The target is a DUF2087 domain-containing protein from Proteinivorax, and the sequence used may be a single domain of it. The site is largely helical and brings together the N-terminal segment, a lysine-rich stretch and a phenylalanine-bearing patch nearer the C terminus.

Target sequence: MNEIFETTQAQQEKIIKNYFEENEKLKLKQMPAKQKRKAVILKRIAEEFNPDSKYTEKEVNDLIENIYPDYVTIRRYLIEFGFMERTKDGSKYWIKR

The binder is a 124-residue nanobody with this starting sequence: QVKLEESGGGSVQTGGSLRLTCAASGRTFSIAIMGWFRQAPGKEREFVSGIDLEDGGTGYADSVKGRFTISRDNAKNTVDLQMNSLKPEDTAIYYCAAHLLEDLILGRGKFDYWGQGTQVTVSS

Modelled complex:
Amino acid sequence: MNEIFETTQAQQEKIIKNYFEENEKLKLKQMPAKQKRKAVILKRIAEEFNPDSKYTEKEVNDLIENIYPDYVTIRRYLIEFGFMERTKDGSKYWIKR
Amino acid sequence: QVKLEESGGGSVQTGGSLRLTCAASGRTFSIAIMGWFRQAPGKEREFVSGIDLEDGGTGYADSVKGRFTISRDNAKNTVDLQMNSLKPEDTAIYYCAAHLLEDLILGRGKFDYWGQGTQVTVSS
Repeated sequence: MNEIFETTQAQQEKIIKNYFEENEKLKLKQMPAKQKRKAVILKRIAEEFNPDSKYTEKEVNDLIENIYPDYVTIRRYLIEFGFMERTKDGSKYWIKR
Repeated sequence: QVKLEESGGGSVQTGGSLRLTCAASGRTFSIAIMGWFRQAPGKEREFVSGIDLEDGGTGYADSVKGRFTISRDNAKNTVDLQMNSLKPEDTAIYYCAAHLLEDLILGRGKFDYWGQGTQVTVSS
């Protein structure tokens, strides 16, 4: 099934290489338009969070802002694409398993 | 937060045609692939066909290639399965299923959401 509809490890690495600058710090050059490319980018950004931690919204914003200036869009996408979860009042965020 | 509803099942004679429709509702922007599975009595559920909702790429099980055609309408959030040249071996409950973008990217193989199924019966 996934073989038919492939987004292989190699394809994901190519997308990351094209959209990120990875010197000493991770920087996203631009947000892709395609949904699959967005999902790959968001997965990579999600990896910068500690999966055992819970974050306030400000902590999430500050972490993302070091990667990309439009942290509101990225924060919203991390929730919408299912990489992060949050409380209904937005007081805590965490990586989805 | 995704609901899938199948329609279009029924009974036909060998050589006949049926068209199944699956309508998705709820949080549909996160769906990467919609597809069809079927389960005949006493057998395991098997993949029939799937379509990538972003690029339109399709896949088919060998047993249905050339006879079944999957298509999408992203404006209506529907996927259709046109089944032609039906055989008694195609008799099964047909299930619509959805695979999320996150699971596709993470390499998870299972579909997250399933419809209730619609019966297709092909008589000789």

Numbering runs sequentially along each chain and follows no antibody scheme. All structures and outcomes here are computed, not measured. Each mutant is compared with the parent sequence, the best design up to that point.

Arg27Leu/Gly109Asn is predicted to be damaging. In the parent sequence, Arg27 of CDR1 hydrogen-bonds to the backbone of target Ile79 and Glu80, which a leucine side chain cannot do, and Gly109 of CDR3 grazes target Asn2. The mutant cannot be placed reliably, so its contacts are unknown.

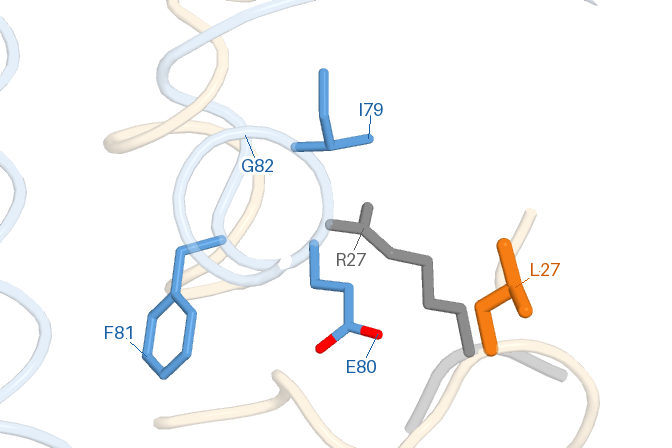
Arg27Leu, overlaid on the parent pose near target Ile79 and Glu80, with the old side chain gray, the new one orange and target residues blue. Only one of the repeated predictions is pictured each time, with dashes for its possible hydrogen bonds; some don't hold up in repeat predictions, and the text doesn't count them.

Asp52Tyr/Leu101Asn is predicted to bind far more weakly. Asp52 of CDR2 forms a salt bridge with target Lys36, and Leu101 of CDR3 rests against target Gln35, Lys36 and Phe81. Removing a charge and a hydrophobic surface around one lysine is plausibly costly, although no dependable model of this complex emerges.

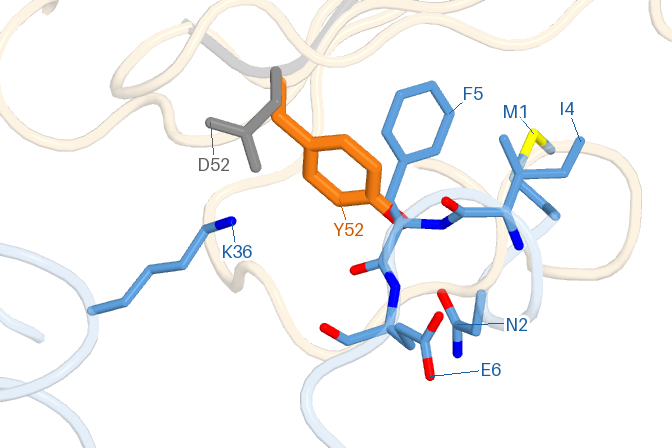
Asp52Tyr, overlaid on the parent pose near target Ile4, Phe5 and Lys36.

For Phe29Leu/Ile33Leu, both in CDR1, the predicted effect is negative. Phe29 lies against target Glu80 and Phe81, whereas Leu29 only brushes target Gln35. Leu33 keeps the contact with target Phe5 and adds Met1, so the lost aromatic packing is the likelier cause.

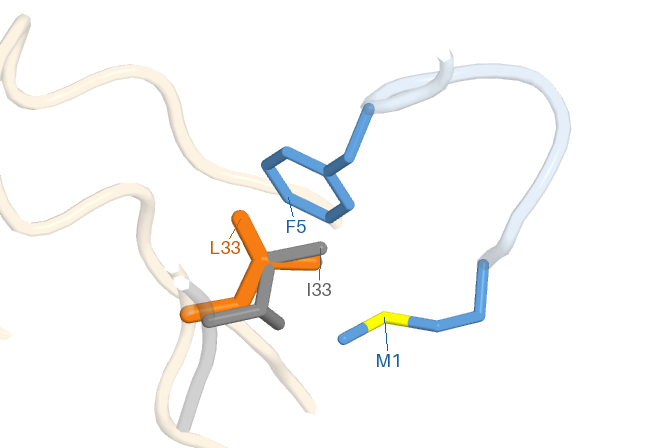
Ile33Leu beside target Met1 and Phe5.

Asp52Glu/Glu102Ile is predicted to bind far more tightly and becomes the parent sequence. The longer Glu52 keeps the salt bridge to target Lys36 while moving from target Phe5 to Ile4. In CDR3, Ile102 gives up a salt bridge to target Lys96 but stays against Gly82 and Phe83, a surface that may prefer a nonpolar partner. The binder shifts, bringing its Ile33, Asp55 and His99 to target Met1, Lys34 and Phe5, respectively. Neither change can be credited alone.

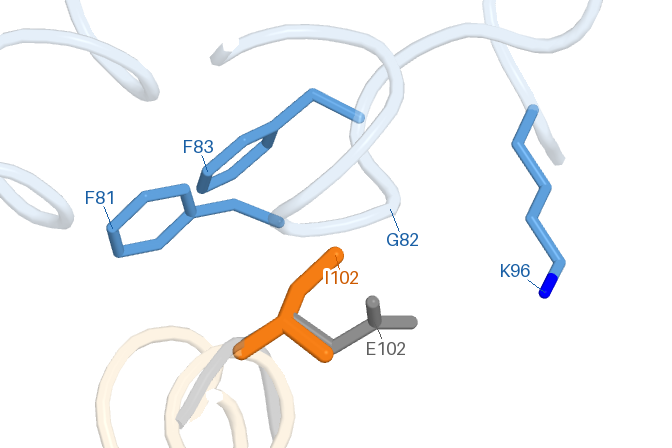
Glu102Ile with target Gly82, Phe83 and Lys96.

Ile105Leu/Gly109Asn is predicted to be severely damaging. Ile105 of CDR3 sits against target Ala39, Val40 and Lys43, with backbone hydrogen bonds to Gln9 and Gln12. Leu105 retains the packing and reaches target Thr7, but loses the Gln9 bond. Asn109 makes only glancing contact with target Met1 and Asn2.

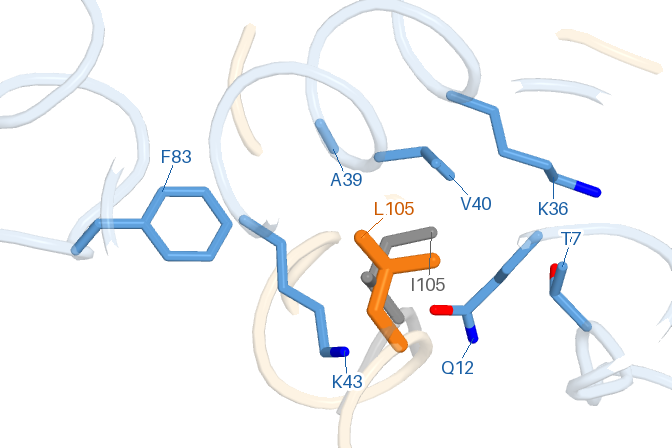
Ile105Leu among target Thr7, Gln12, Ala39, Val40 and Lys43.

Asp55Asn/Leu104His is predicted to bind more weakly. Neutral Asn55 in CDR2 forfeits salt bridges to target Lys34 and Lys36. Leu104 of CDR3 contacts target Phe5 and Thr8 and makes a backbone hydrogen bond to Gln9. In a shifted pose, the more polar His104 keeps target Phe5 but otherwise engages Glu6 and Thr7. Either change could be responsible.

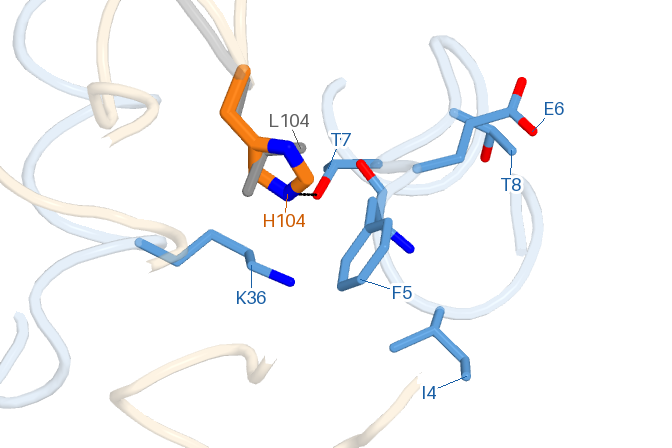
Leu104His near target Phe5, Glu6, Thr7 and Thr8.

Ile105Leu alone has a negative predicted effect. Packing against target Ala39, Val40 and Lys43 persists, but the bond to Gln9 again disappears. Since the two side chains are isomers, shape seems to matter: the branching of isoleucine may help position the loop backbone.

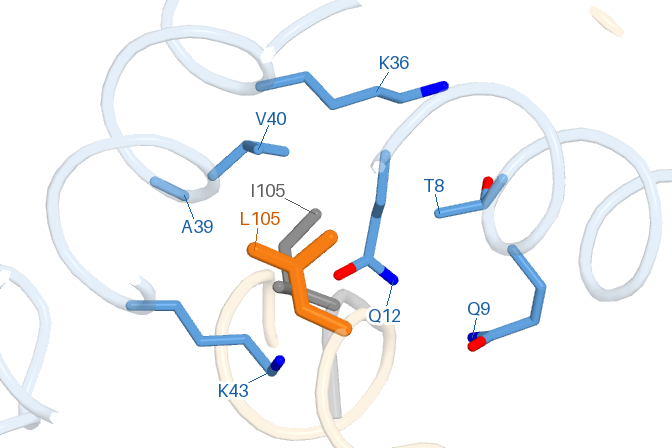
Ile105Leu with target Gln9, Gln12, Ala39, Val40 and Lys43.

Asp55Leu/Leu104Val is predicted to bind much more weakly. Leu55 loses both salt bridges and finds no lasting partner, while the shorter Val104 only skims target Phe5 and Thr7 as the binder moves. Lost charge and reduced reach may both contribute.

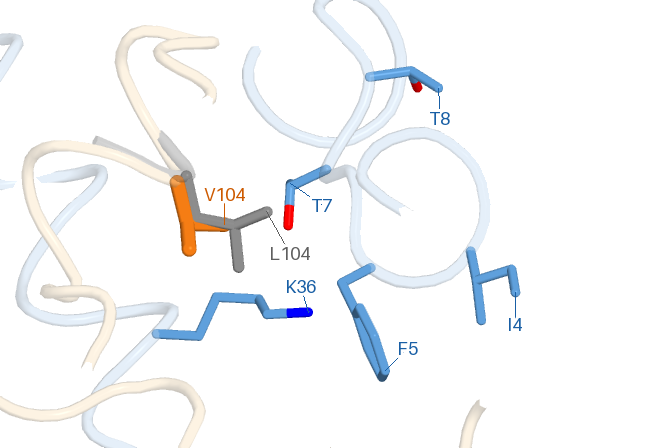
Leu104Val near target Phe5, Thr7 and Thr8.

Glu54Met, in CDR2, is predicted to be damaging. Glu54 hydrogen-bonds to the backbone of target Gln35 and Lys36, near the start of a helix, where a carboxylate is generally favorable. Methionine touches both residues without those bonds, and binder Asp55 loses its salt bridge to target Lys34. Packing alone apparently cannot replace the polar interactions.

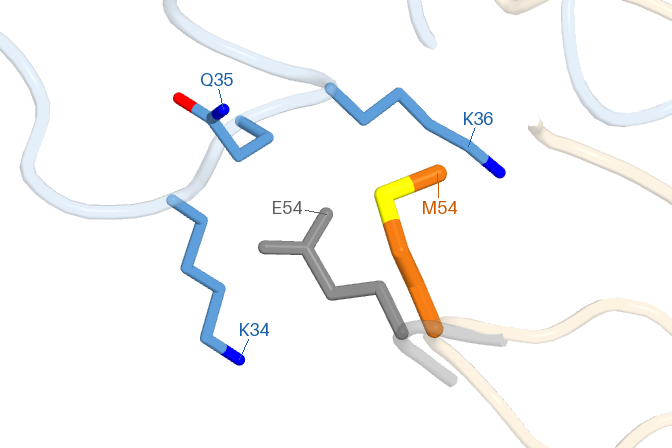
Glu54Met beside target Lys34, Gln35 and Lys36.

For Ile105Leu/Gly109Asp, the predicted effect is negative. The pose shifts and Asp109 gains a hydrogen bond to target Asn2, but Leu105 once more lacks the bond to target Gln9, a loss shared by all three mutants with this leucine.

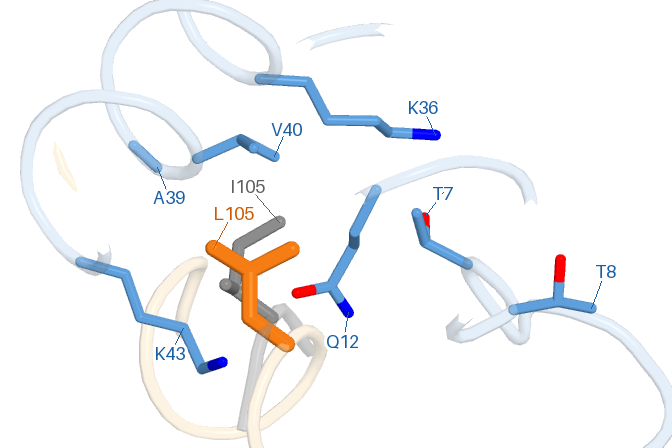
Ile105Leu near target Thr7, Gln12, Val40 and Lys43.

Phe29Tyr/Leu104Ala is predicted to bind more weakly. In an altered pose, Tyr29 loses target Phe81 and scarcely reaches Glu80, while Ala104 has only a faint contact with target Thr7. Two hydrophobic contacts erode together, so their costs cannot be separated.

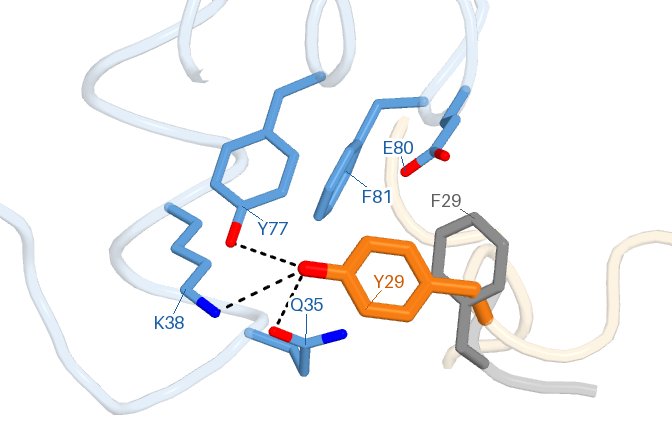
Phe29Tyr with target Gln35, Glu80 and Phe81.

Ser30Ile/Asp55Glu is predicted to be advantageous, and both changes are carried forward. Ser30 of CDR1 has no stable partner, whereas Ile30 lightly touches target Glu80 and Phe81. Glu55 preserves the negative charge, yet in this model it trades two salt bridges for a marginal contact with target Lys36. The contacts do not readily explain the gain.

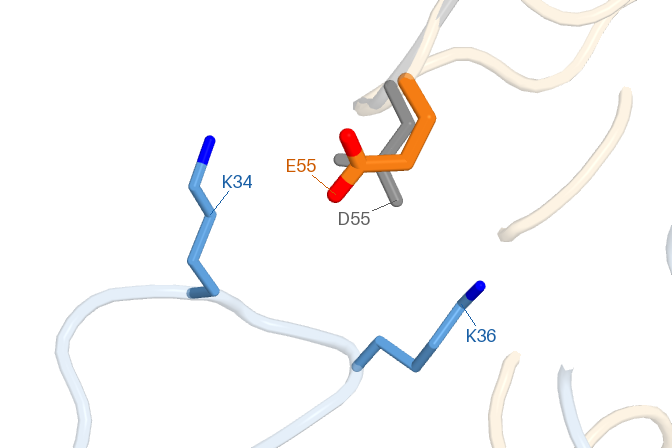
Asp55Glu beside target Lys34 and Lys36.

Gly107Arg, in CDR3, is predicted to be tolerated, without benefit, and is not retained. Glycine grazes target Gln9, and arginine merely skirts Glu6 through Gln9. The pose shifts, and binder Ile33, Glu52 and His99 leave target Met1, Ile4 and Phe5, respectively. Several damaging mutants share these losses, which by themselves therefore seem insufficient to explain a decline.

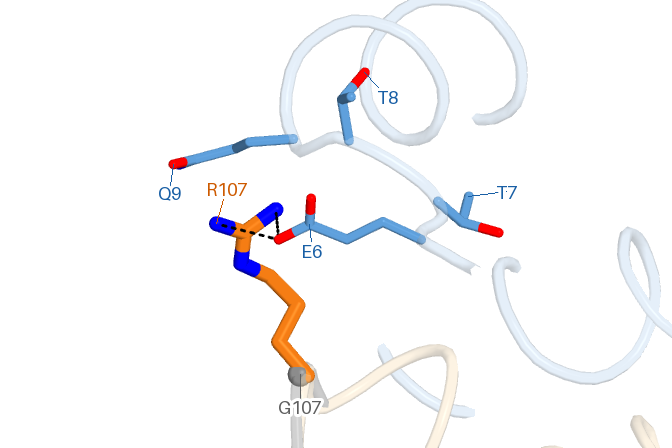
Gly107Arg alongside target Glu6, Thr7, Thr8 and Gln9.

Phe111Tyr leaves predicted binding about the same, and the parent sequence stands. Phe111 of CDR3 has no persistent contact, whereas Tyr111 meets target Met1. Binder Ile33 loses that same methionine, suggesting that contacts are mostly redistributed.

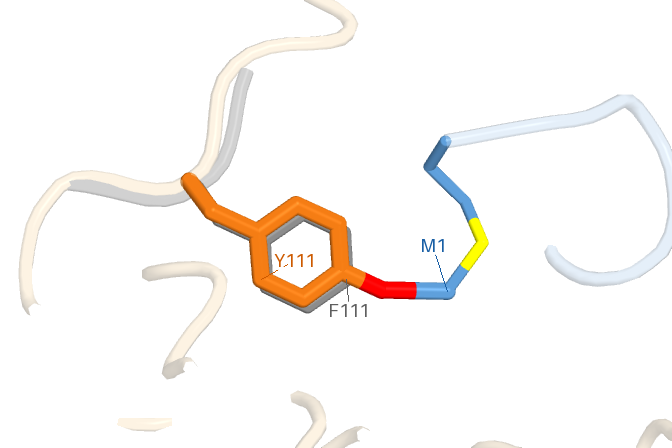
Phe111Tyr beside target Met1.

Gly57Ser, in CDR2, is predicted to be tolerated but is not adopted. Serine turns a slight touch on target Ile4 into packing, and binder Arg27 gains a hydrogen bond to the backbone of target Glu80, with no evident net benefit.

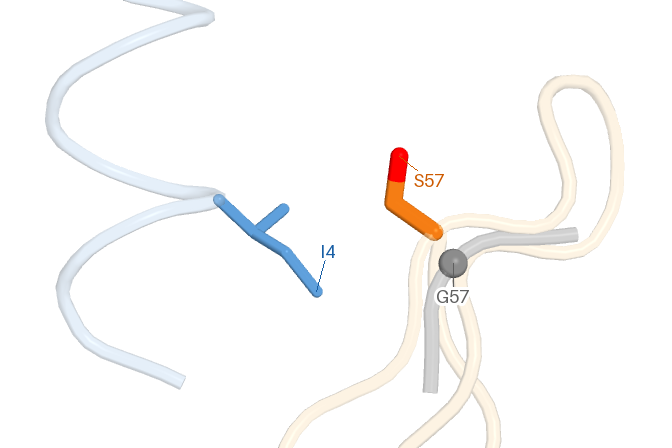
Gly57Ser beside target Ile4.

His99Leu is predicted to bind more tightly and enters the parent sequence. Both side chains at this CDR3 position lie against target Phe5. With the partner unchanged, the likely explanation is that nonpolar leucine suits the phenyl ring better than the more polar histidine does.

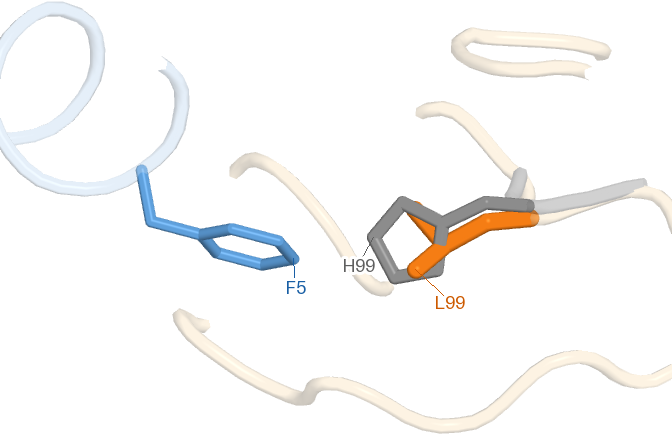
His99Leu beside target Phe5.

Ile105Pro has a strongly negative predicted effect. Proline still contacts target Ala39, Val40 and Lys43 and bonds to Gln12, but the Gln9 bond is lost, and binder Phe29 parts from target Phe81. Proline lacks an amide hydrogen and constrains the backbone, either of which could disturb the loop.

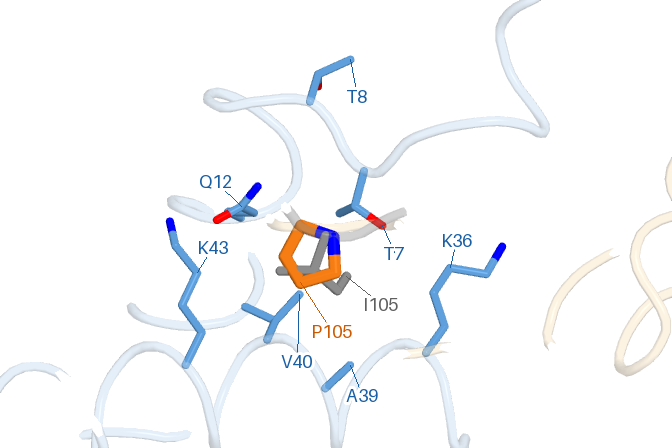
Ile105Pro among target Gln12, Ala39, Val40 and Lys43.

Gly57Ser, now in the presence of Leu99, is predicted to be neutral and is not kept. Serine again sits closer against target Ile4 than glycine does, showing that an added contact need not improve the prediction.

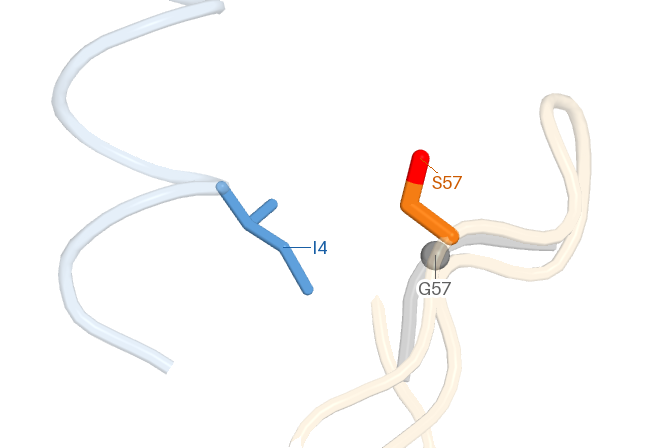
Gly57Ser with target Ile4.

The best design overall carries Ser30Ile/Asp52Glu/Asp55Glu/His99Leu/Glu102Ile. It is predicted to bind far more tightly than the starting nanobody, and its interface is modelled with confidence.

Final sequence: QVKLEESGGGSVQTGGSLRLTCAASGRTFIIAIMGWFRQAPGKEREFVSGIELEEGGTGYADSVKGRFTISRDNAKNTVDLQMNSLKPEDTAIYYCAALLLIDLILGRGKFDYWGQGTQVTVSS

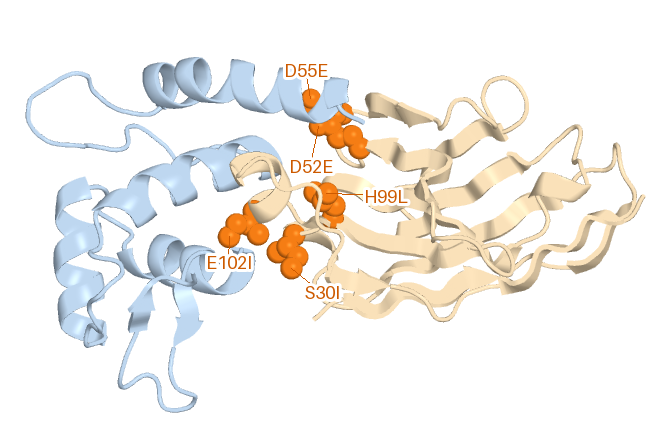
The final complex, with the target pale blue, the binder pale orange and side chains that differ from the start as orange spheres.

The predictions favor a binder with an acidic CDR2 and a hydrophobic CDR3. In the final model, binder Glu52 and Glu55 both form salt bridges with target Lys36, while binder Glu54 hydrogen-bonds to the adjacent target backbone. CDR3 supplies aliphatic side chains: Leu99 and Leu104 on target Phe5, Leu101 on target Phe81, Ile102 on target Gly82 and Phe83, and Leu106 on target Lys43. Binder position 105 favors isoleucine, which fits against target Ala39, Val40 and Lys43 while keeping backbone bonds to both Gln9 and Gln12. At the edges, binder Phe29 covers target Glu80 and Phe81, and binder Ile33 and framework Phe47 meet target Met1.

The clearest changes to avoid in the binder are leucine or proline at 105 and methionine in place of Glu54. Paired changes argue, less directly, against removing the acids at 52 and 55, replacing Phe29, shortening Leu104, or making 101 or 104 polar. Extra peripheral contacts from positions 57, 107 and 111 are tolerated but bring no predicted gain.